Side-chain swaps in a minibinder against a HAD family hydrolase

Target, a HAD family hydrolase: MTNASSDTERNIFFDVDYTLLGVDGSLRPLAREILQRLVDDGHQLYIWSGNGIRWRDIRKHDLESLVIDCIEKPVSDYVNAVAIMDVKPDLVVDDDLEIVAALGGVWARTYYFPNSRDTGMEDIYRVIQEWAQHGLSDDPQFRAPSRSL

Starting binder: MTREEKIKAFLRLLVIGLAKFADVEGVMEQAFAYIDEAYPDDAELRREAKEEGKKYAEIFKELHRREEEARR

Here is the predicted structure of the unmutated complex.
Amino acid sequence: MTNASSDTERNIFFDVDYTLLGVDGSLRPLAREILQRLVDDGHQLYIWSGNGIRWRDIRKHDLESLVIDCIEKPVSDYVNAVAIMDVKPDLVVDDDLEIVAALGGVWARTYYFPNSRDTGMEDIYRVIQEWAQHGLSDDPQFRAPSRSL
Amino acid sequence: MTREEKIKAFLRLLVIGLAKFADVEGVMEQAFAYIDEAYPDDAELRREAKEEGKKYAEIFKELHRREEEARR
């Protein structure tokens, strides 16, 4: 008996401020292209923020078709907070190490000042690809999750 | 905007970033790249903004070190 292997749909949660947007609200270089590639790879993309529901910013940057939902990020106690959510991250992308270390993901280099030469989105994509293929990445930006619950 | 006003606006954003992020060197690298890209034709502005920015960087390195010690 052969098990049909479909790429497992994986929920990837992106932070907004200083991960996708700089201090002036501008979009990080290549963000739309990389989010499109992740969707094309079969990932389920979600946006979350400690600053509320960010659909306005997502629409402003023409990203609406690439993200499934915008939700509010837990304030603290990330593992327990996520455990009771209807949709849970399989991987988070965030410039804040605390949430990345707790939930597993990519510790994105902070994008505060706009910079047309920033390569942070390309680095994020490479790490996600390694994780999707192997369940982990050796890249220093990658963090395995802490203990569940 | 005058040169002085441009430098003050930059420093305001810089101080907010330095206060928010523990990686002072990372914030400074971004700030210098930003000022270079924003004012490519005004070397004196870039020099002065960077020199003033370095002073704030030293202050926030110390503040972040104290905050890390207090969390332990």

All structures and binding outcomes described here were computed, and none was measured in an experiment.

1. The first design swapped Q to S at position 30, in the binder's second helix. Q30 had hydrogen-bonded to the backbone of target T110, Y112 and F113 and rested against F113. The starting binder was predicted to bind better and remained the baseline. S30 kept only the bond to the F113 backbone, probably because serine was too short to span the same stretch of loop.

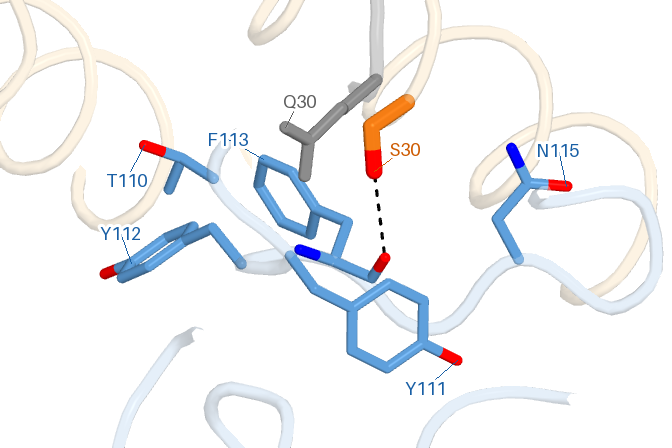
Q to S at binder position 30, with the old side chain in gray, the new one in orange, and target T110, Y111, Y112, F113 and N115 in blue. The close-ups each come from a single predicted structure, whose polar contacts are dashed; a bond that most other predictions lack is treated as absent in the text.

2. In the binder's first helix, L to Y at position 14 replaced a leucine that lay against target F113. The modelled hold on the target was weaker, and the leucine stayed. Y14 still touched F113, so the contacts did not explain the loss; the larger, more rigid ring may have fitted less well.

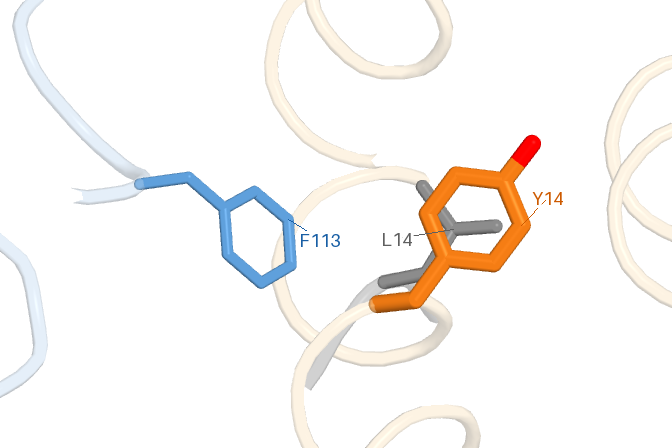
L to Y at binder position 14, beside target F113.

3. This design combined L to D at position 14, I to L at position 16 and Q to V at position 30. Binder L14 had touched target F113, I16 had grazed Y112, and Q30 had bonded to the target's loop backbone. The prediction was a far worse binder than the baseline, with no reliable bound arrangement. A charge beside a phenyl ring and the loss of glutamine's amide were both plausible causes.

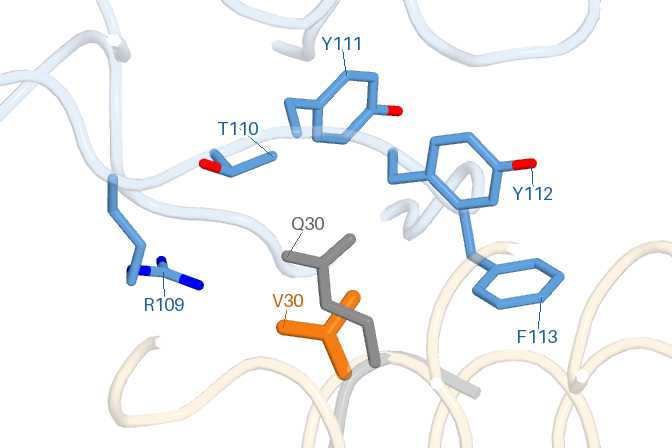
Q to V at binder position 30, overlaid on the baseline pose, with target R109, T110, Y111, Y112 and F113.

4. Q to H at position 30 again replaced the glutamine that bonded to the backbone of target T110, Y112 and F113. With histidine, the binder was expected to bind far more loosely, and it could not be placed with confidence. Histidine can form hydrogen bonds, but its ring probably could not reproduce the geometry of glutamine's flexible arm and amide.

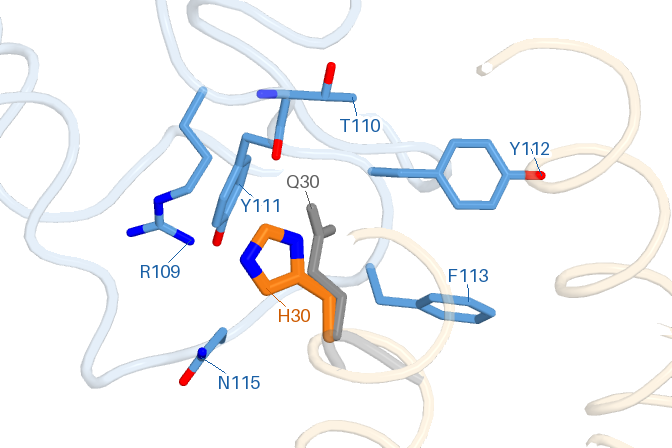
Q to H at binder position 30, overlaid on the baseline pose, with target R109 through F113 and N115.

5. L to V at position 13, Q to N at position 30 and E to K at position 37 came together. Binder L13 had touched target F113 and made a backbone hydrogen bond to Y112, Q30 had held the loop backbone, and E37 had bonded to target S116. The variant showed far poorer predicted binding and no dependable pose. Shortening two side chains and reversing a charge could each have contributed.

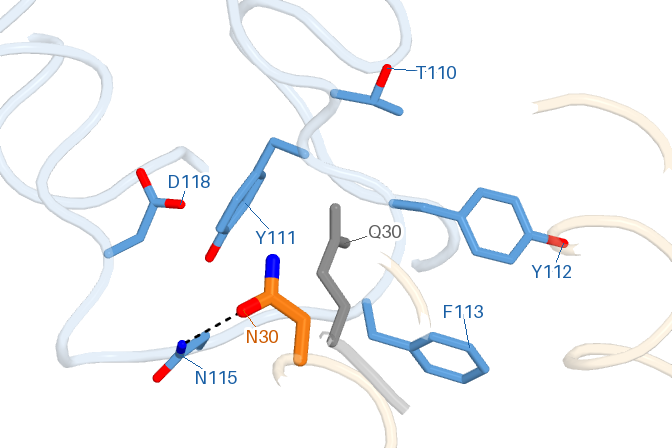
Q to N at binder position 30, with target T110 through F113, N115 and D118.

6. The next design swapped A to R at position 9, I to V at position 16 and A to P at position 22. In the binder's first helix, A9 had no stable target contact and I16 only brushed target Y112; A22, in the following loop, had no stable contact either. The variant was predicted to outperform the baseline, and all three swaps were carried forward. Contacts at these positions were essentially unchanged and did not explain the gain. Proline may have stiffened the loop, but no swap was tested alone.

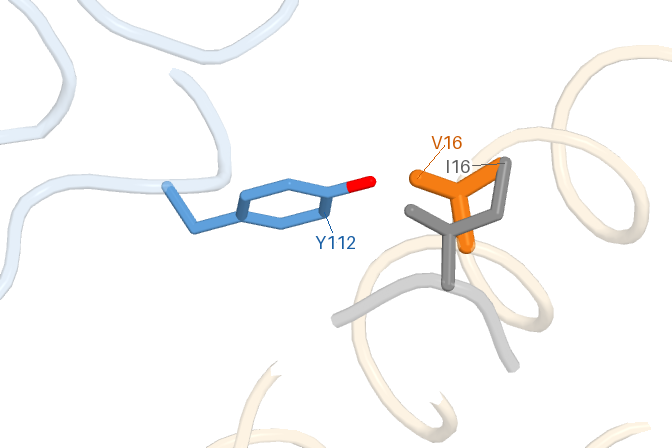
I to V at binder position 16, beside target Y112.

7. The binder's second helix received Q to Y at position 30, Y to H at position 34 and E to Y at position 37. Q30 had bonded to the target's loop backbone, Y34 had lain against target F113 and P114, and E37 had bonded to target S116. The computed hold was far weaker than the new baseline's, and the binder's placement was uncertain. Changing three contact residues along one helix face probably disrupted both hydrogen bonding and packing.

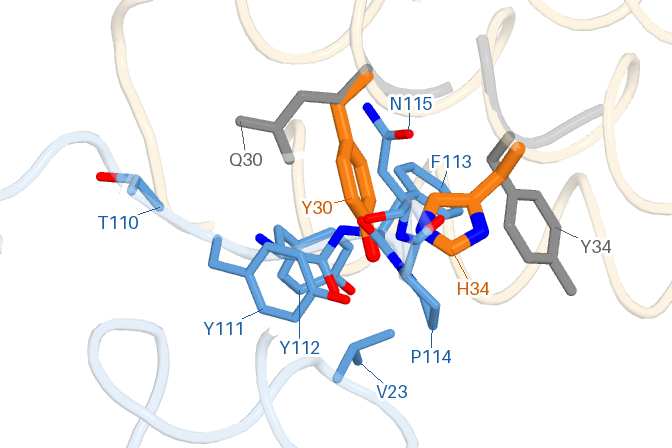
Q to Y at binder position 30 and Y to H at position 34, overlaid on the baseline pose, with target V23 and T110 through N115.

8. E to H at position 37 replaced a glutamate that sat against target S116 and hydrogen-bonded to its backbone and side chain. The prediction marked this as a far worse binder. H37 made no lasting target contact. A carboxylate can accept hydrogen bonds from a backbone amide and a hydroxyl at once, an arrangement histidine apparently could not match.

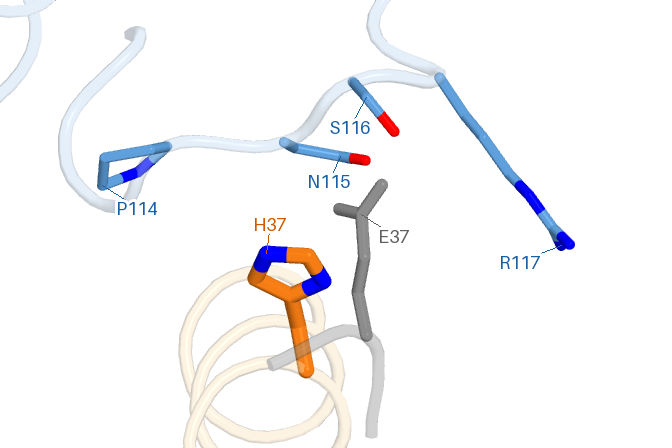
E to H at binder position 37, with target P114, N115, S116 and R117.

9. G to A at position 17 added a methyl group in the first helix, where glycine had made a backbone hydrogen bond to target Y112. With alanine, the binder was predicted to bind far more loosely. A17 only grazed target F113, and the backbone bonds from binder positions 13 and 17 to Y112 disappeared, although binder D23, V27 and Q30 gained contacts with that tyrosine. The methyl seemed to shift the fit around Y112 while adding little packing of its own.

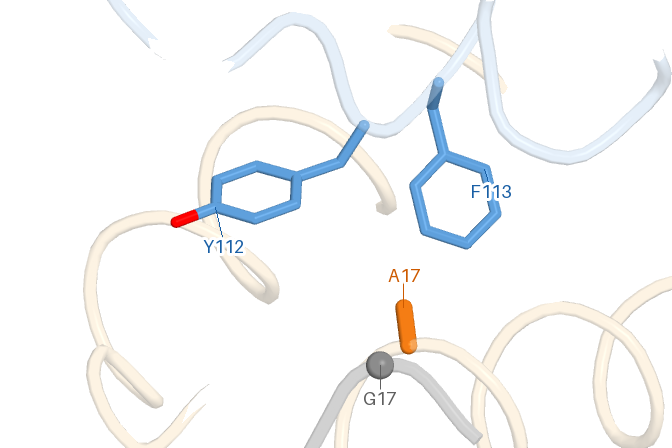
G to A at binder position 17, with target Y112 and F113.

10. F to P at position 10 removed a first-helix ring that had rested on target F113. The variant showed far poorer computed binding. P10 scarcely reached F113. Lost aromatic packing was a likely cause, and proline, lacking a backbone amide hydrogen, may also have disturbed the helix.

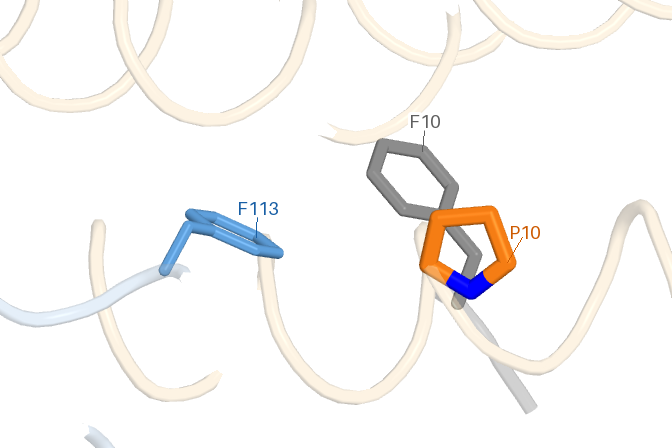
F to P at binder position 10, beside target F113.

11. This design joined F to M at position 10, F to W at position 21 and E to M at position 37. Binder F10 had touched target F113, loop residue F21 had nestled against target Y18, T110 and Y112, and E37 had bonded to S116. The baseline was predicted to be much the better binder, and the variant had no trustworthy pose. Methionine probably could not replace the glutamate's hydrogen bonds, though either aromatic swap may also have hurt.

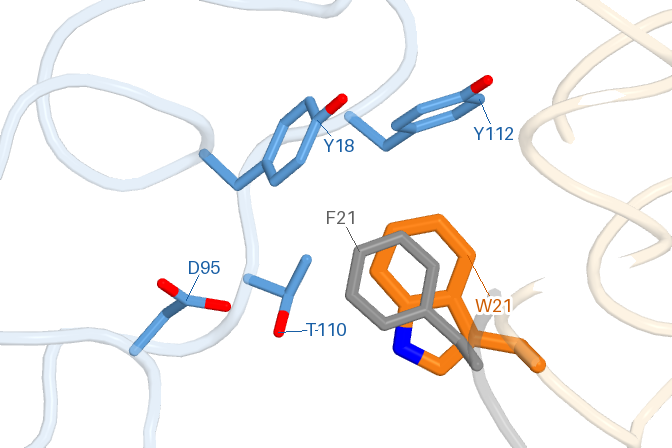
F to W at binder position 21, with target Y18, D95, T110 and Y112.

12. V to I at position 27 lengthened a second-helix side chain that had only brushed target F113. The modelled hold was stronger, and this design became the baseline. I27 now lay against target Y112. The extra carbon probably let a similar branched, nonpolar side chain reach the tyrosine.

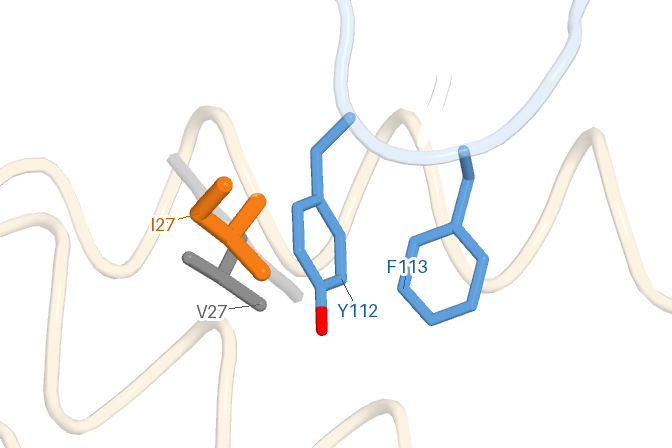
V to I at binder position 27, with target Y112 and F113.

13. G to L at position 17 replaced the glycine whose backbone had bonded to target Y112. The prediction was a better binder, and the swap joined the baseline. L17 contacted target Y18, V23, Y112 and F113. Binder L13 gained contact with target D24, binder V16 met target V23, and binder D23 hydrogen-bonded to target Y112. The backbone bonds from positions 13 and 17 were lost, as was the contact of binder F21 with target T110. Alanine had cost the same backbone bonds, which suggested that leucine buried enough nonpolar surface to repay the loss where a methyl could not.

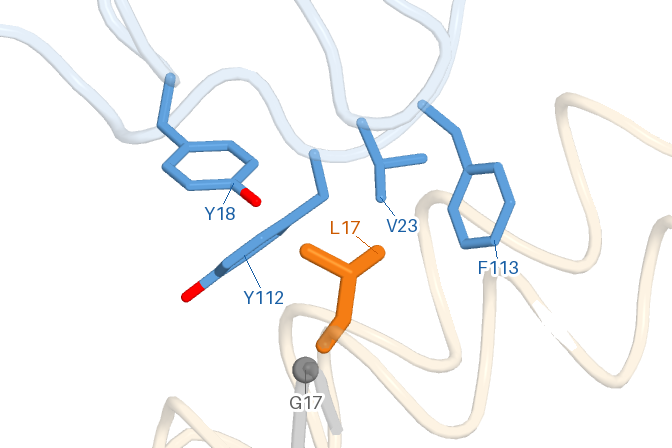
G to L at binder position 17, with target Y18, V23, Y112 and F113.

14. F to E at position 10, D to G at position 23 and E to F at position 37 were made together. These binder residues had respectively touched target F113, bonded to Y112 and bonded to S116. With these swaps, the binder was expected to bind far more loosely, and no convincing pose emerged. Each swap removed the chemistry behind an existing contact, so any of them could have contributed.

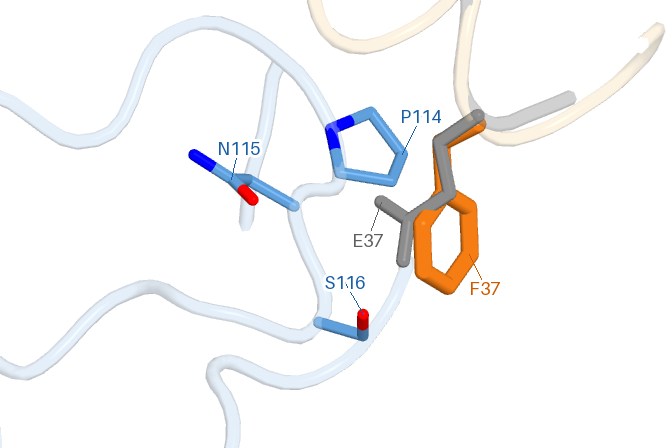
E to F at binder position 37, overlaid on the baseline pose, with target P114, N115 and S116.

15. Another design combined L to A at position 17, F to L at position 21 and E to D at position 37. Binder L17 had contacted target Y18, V23, Y112 and F113, F21 had touched both tyrosines, and E37 had bonded to S116. The variant showed far poorer predicted binding. A17 merely grazed target V23, and binder K20 lost target Y18. L21 still met both tyrosines, while D37 traded S116 for a salt bridge with target R117. That ion pair apparently could not offset the lost packing and hydrogen bonds.

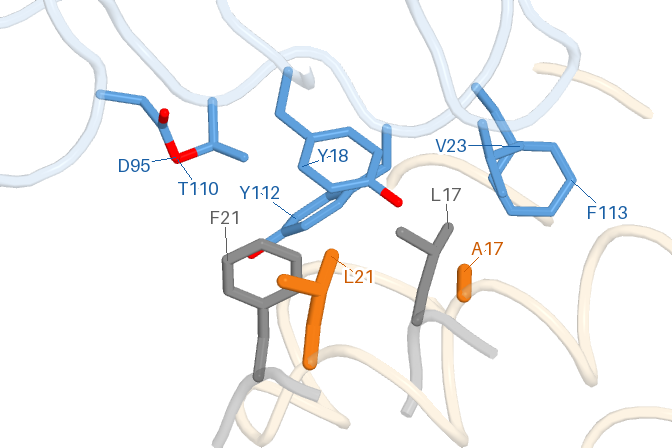
L to A at binder position 17 and F to L at position 21, with target Y18, V23, D95, T110, Y112 and F113.

16. Here the swaps were L to D at position 17, Q to F at position 30 and E to T at position 37. Binder L17 had sat among target Y18, V23, Y112 and F113, while Q30 and E37 had bonded to the target loop. The baseline was computed to be by far the better binder, and the variant could not be placed reliably. Likely causes included a charge in nonpolar surroundings and lost hydrogen bonds, but their shares could not be separated.

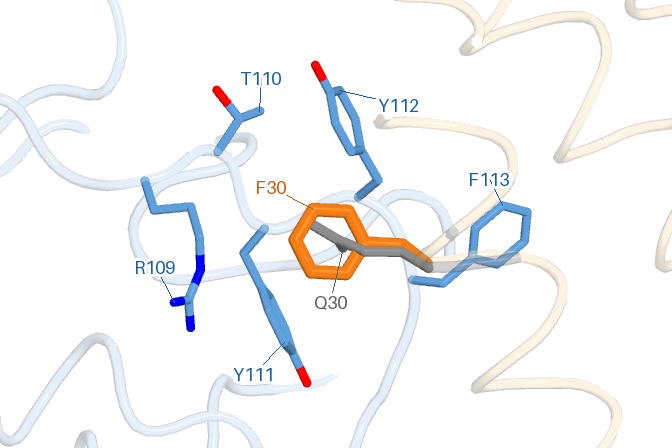
Q to F at binder position 30, overlaid on the baseline pose, with target R109 through F113.

17. F to L at position 10 exchanged the ring that touched target F113 for a smaller aliphatic group. The predicted hold was weaker, and phenylalanine stayed. L10 had no persistent target contact. Binder F21 regained target T110, while E37 lost its close packing against S116. As with proline, the replacement seemed to lack the reach to engage F113.

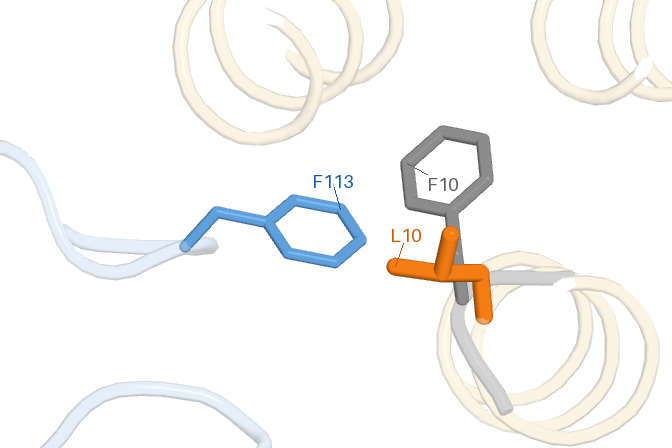
F to L at binder position 10, beside target F113.

The best binder overall was design 13, predicted to bind far better than the start. It carried A to R at position 9, I to V at position 16, G to L at position 17, A to P at position 22 and V to I at position 27. Its interface was modelled with confidence and included a salt bridge from binder R9 to target D24, which had not been a stable contact when the arginine first entered.

Final binder: MTREEKIKRFLRLLVVLLAKFPDVEGIMEQAFAYIDEAYPDDAELRREAKEEGKKYAEIFKELHRREEEARR

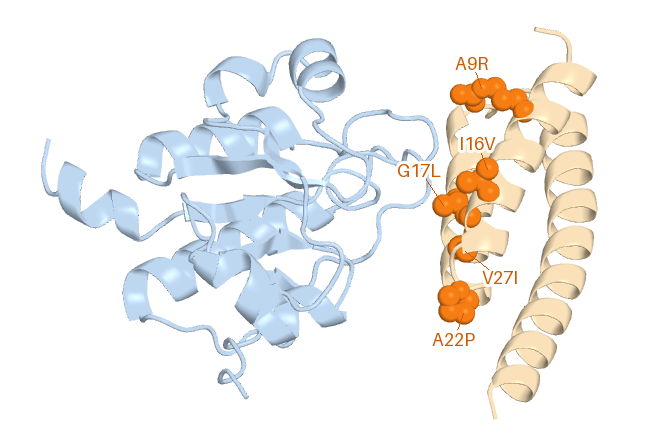
The whole final complex, with the target in pale blue, the binder in pale orange and the side chains that differ from the start as orange spheres.

The predictions favored a binder that wrapped the target's loop residues Y112 and F113 in nonpolar side chains. Binder F10, L13, L14, A31 and Y34 surrounded F113, with phenylalanine preferred at position 10 and leucine at position 14. Isoleucine at position 27 reached Y112, F21 lay against target Y18 and Y112, and leucine at position 17 bridged both tyrosines, F113 and target V23. Polar contacts appeared to need reach and precise geometry: glutamine at position 30 for the loop backbone and glutamate at position 37 for target S116, with binder D23 adding a bond to Y112. The predictions disfavored every tested replacement of Q30 or E37, proline or leucine at position 10, tyrosine at position 14 and alanine at position 17. Acidic residues at positions 10, 14 and 17 also looked unfavorable, although they were only tried alongside other swaps.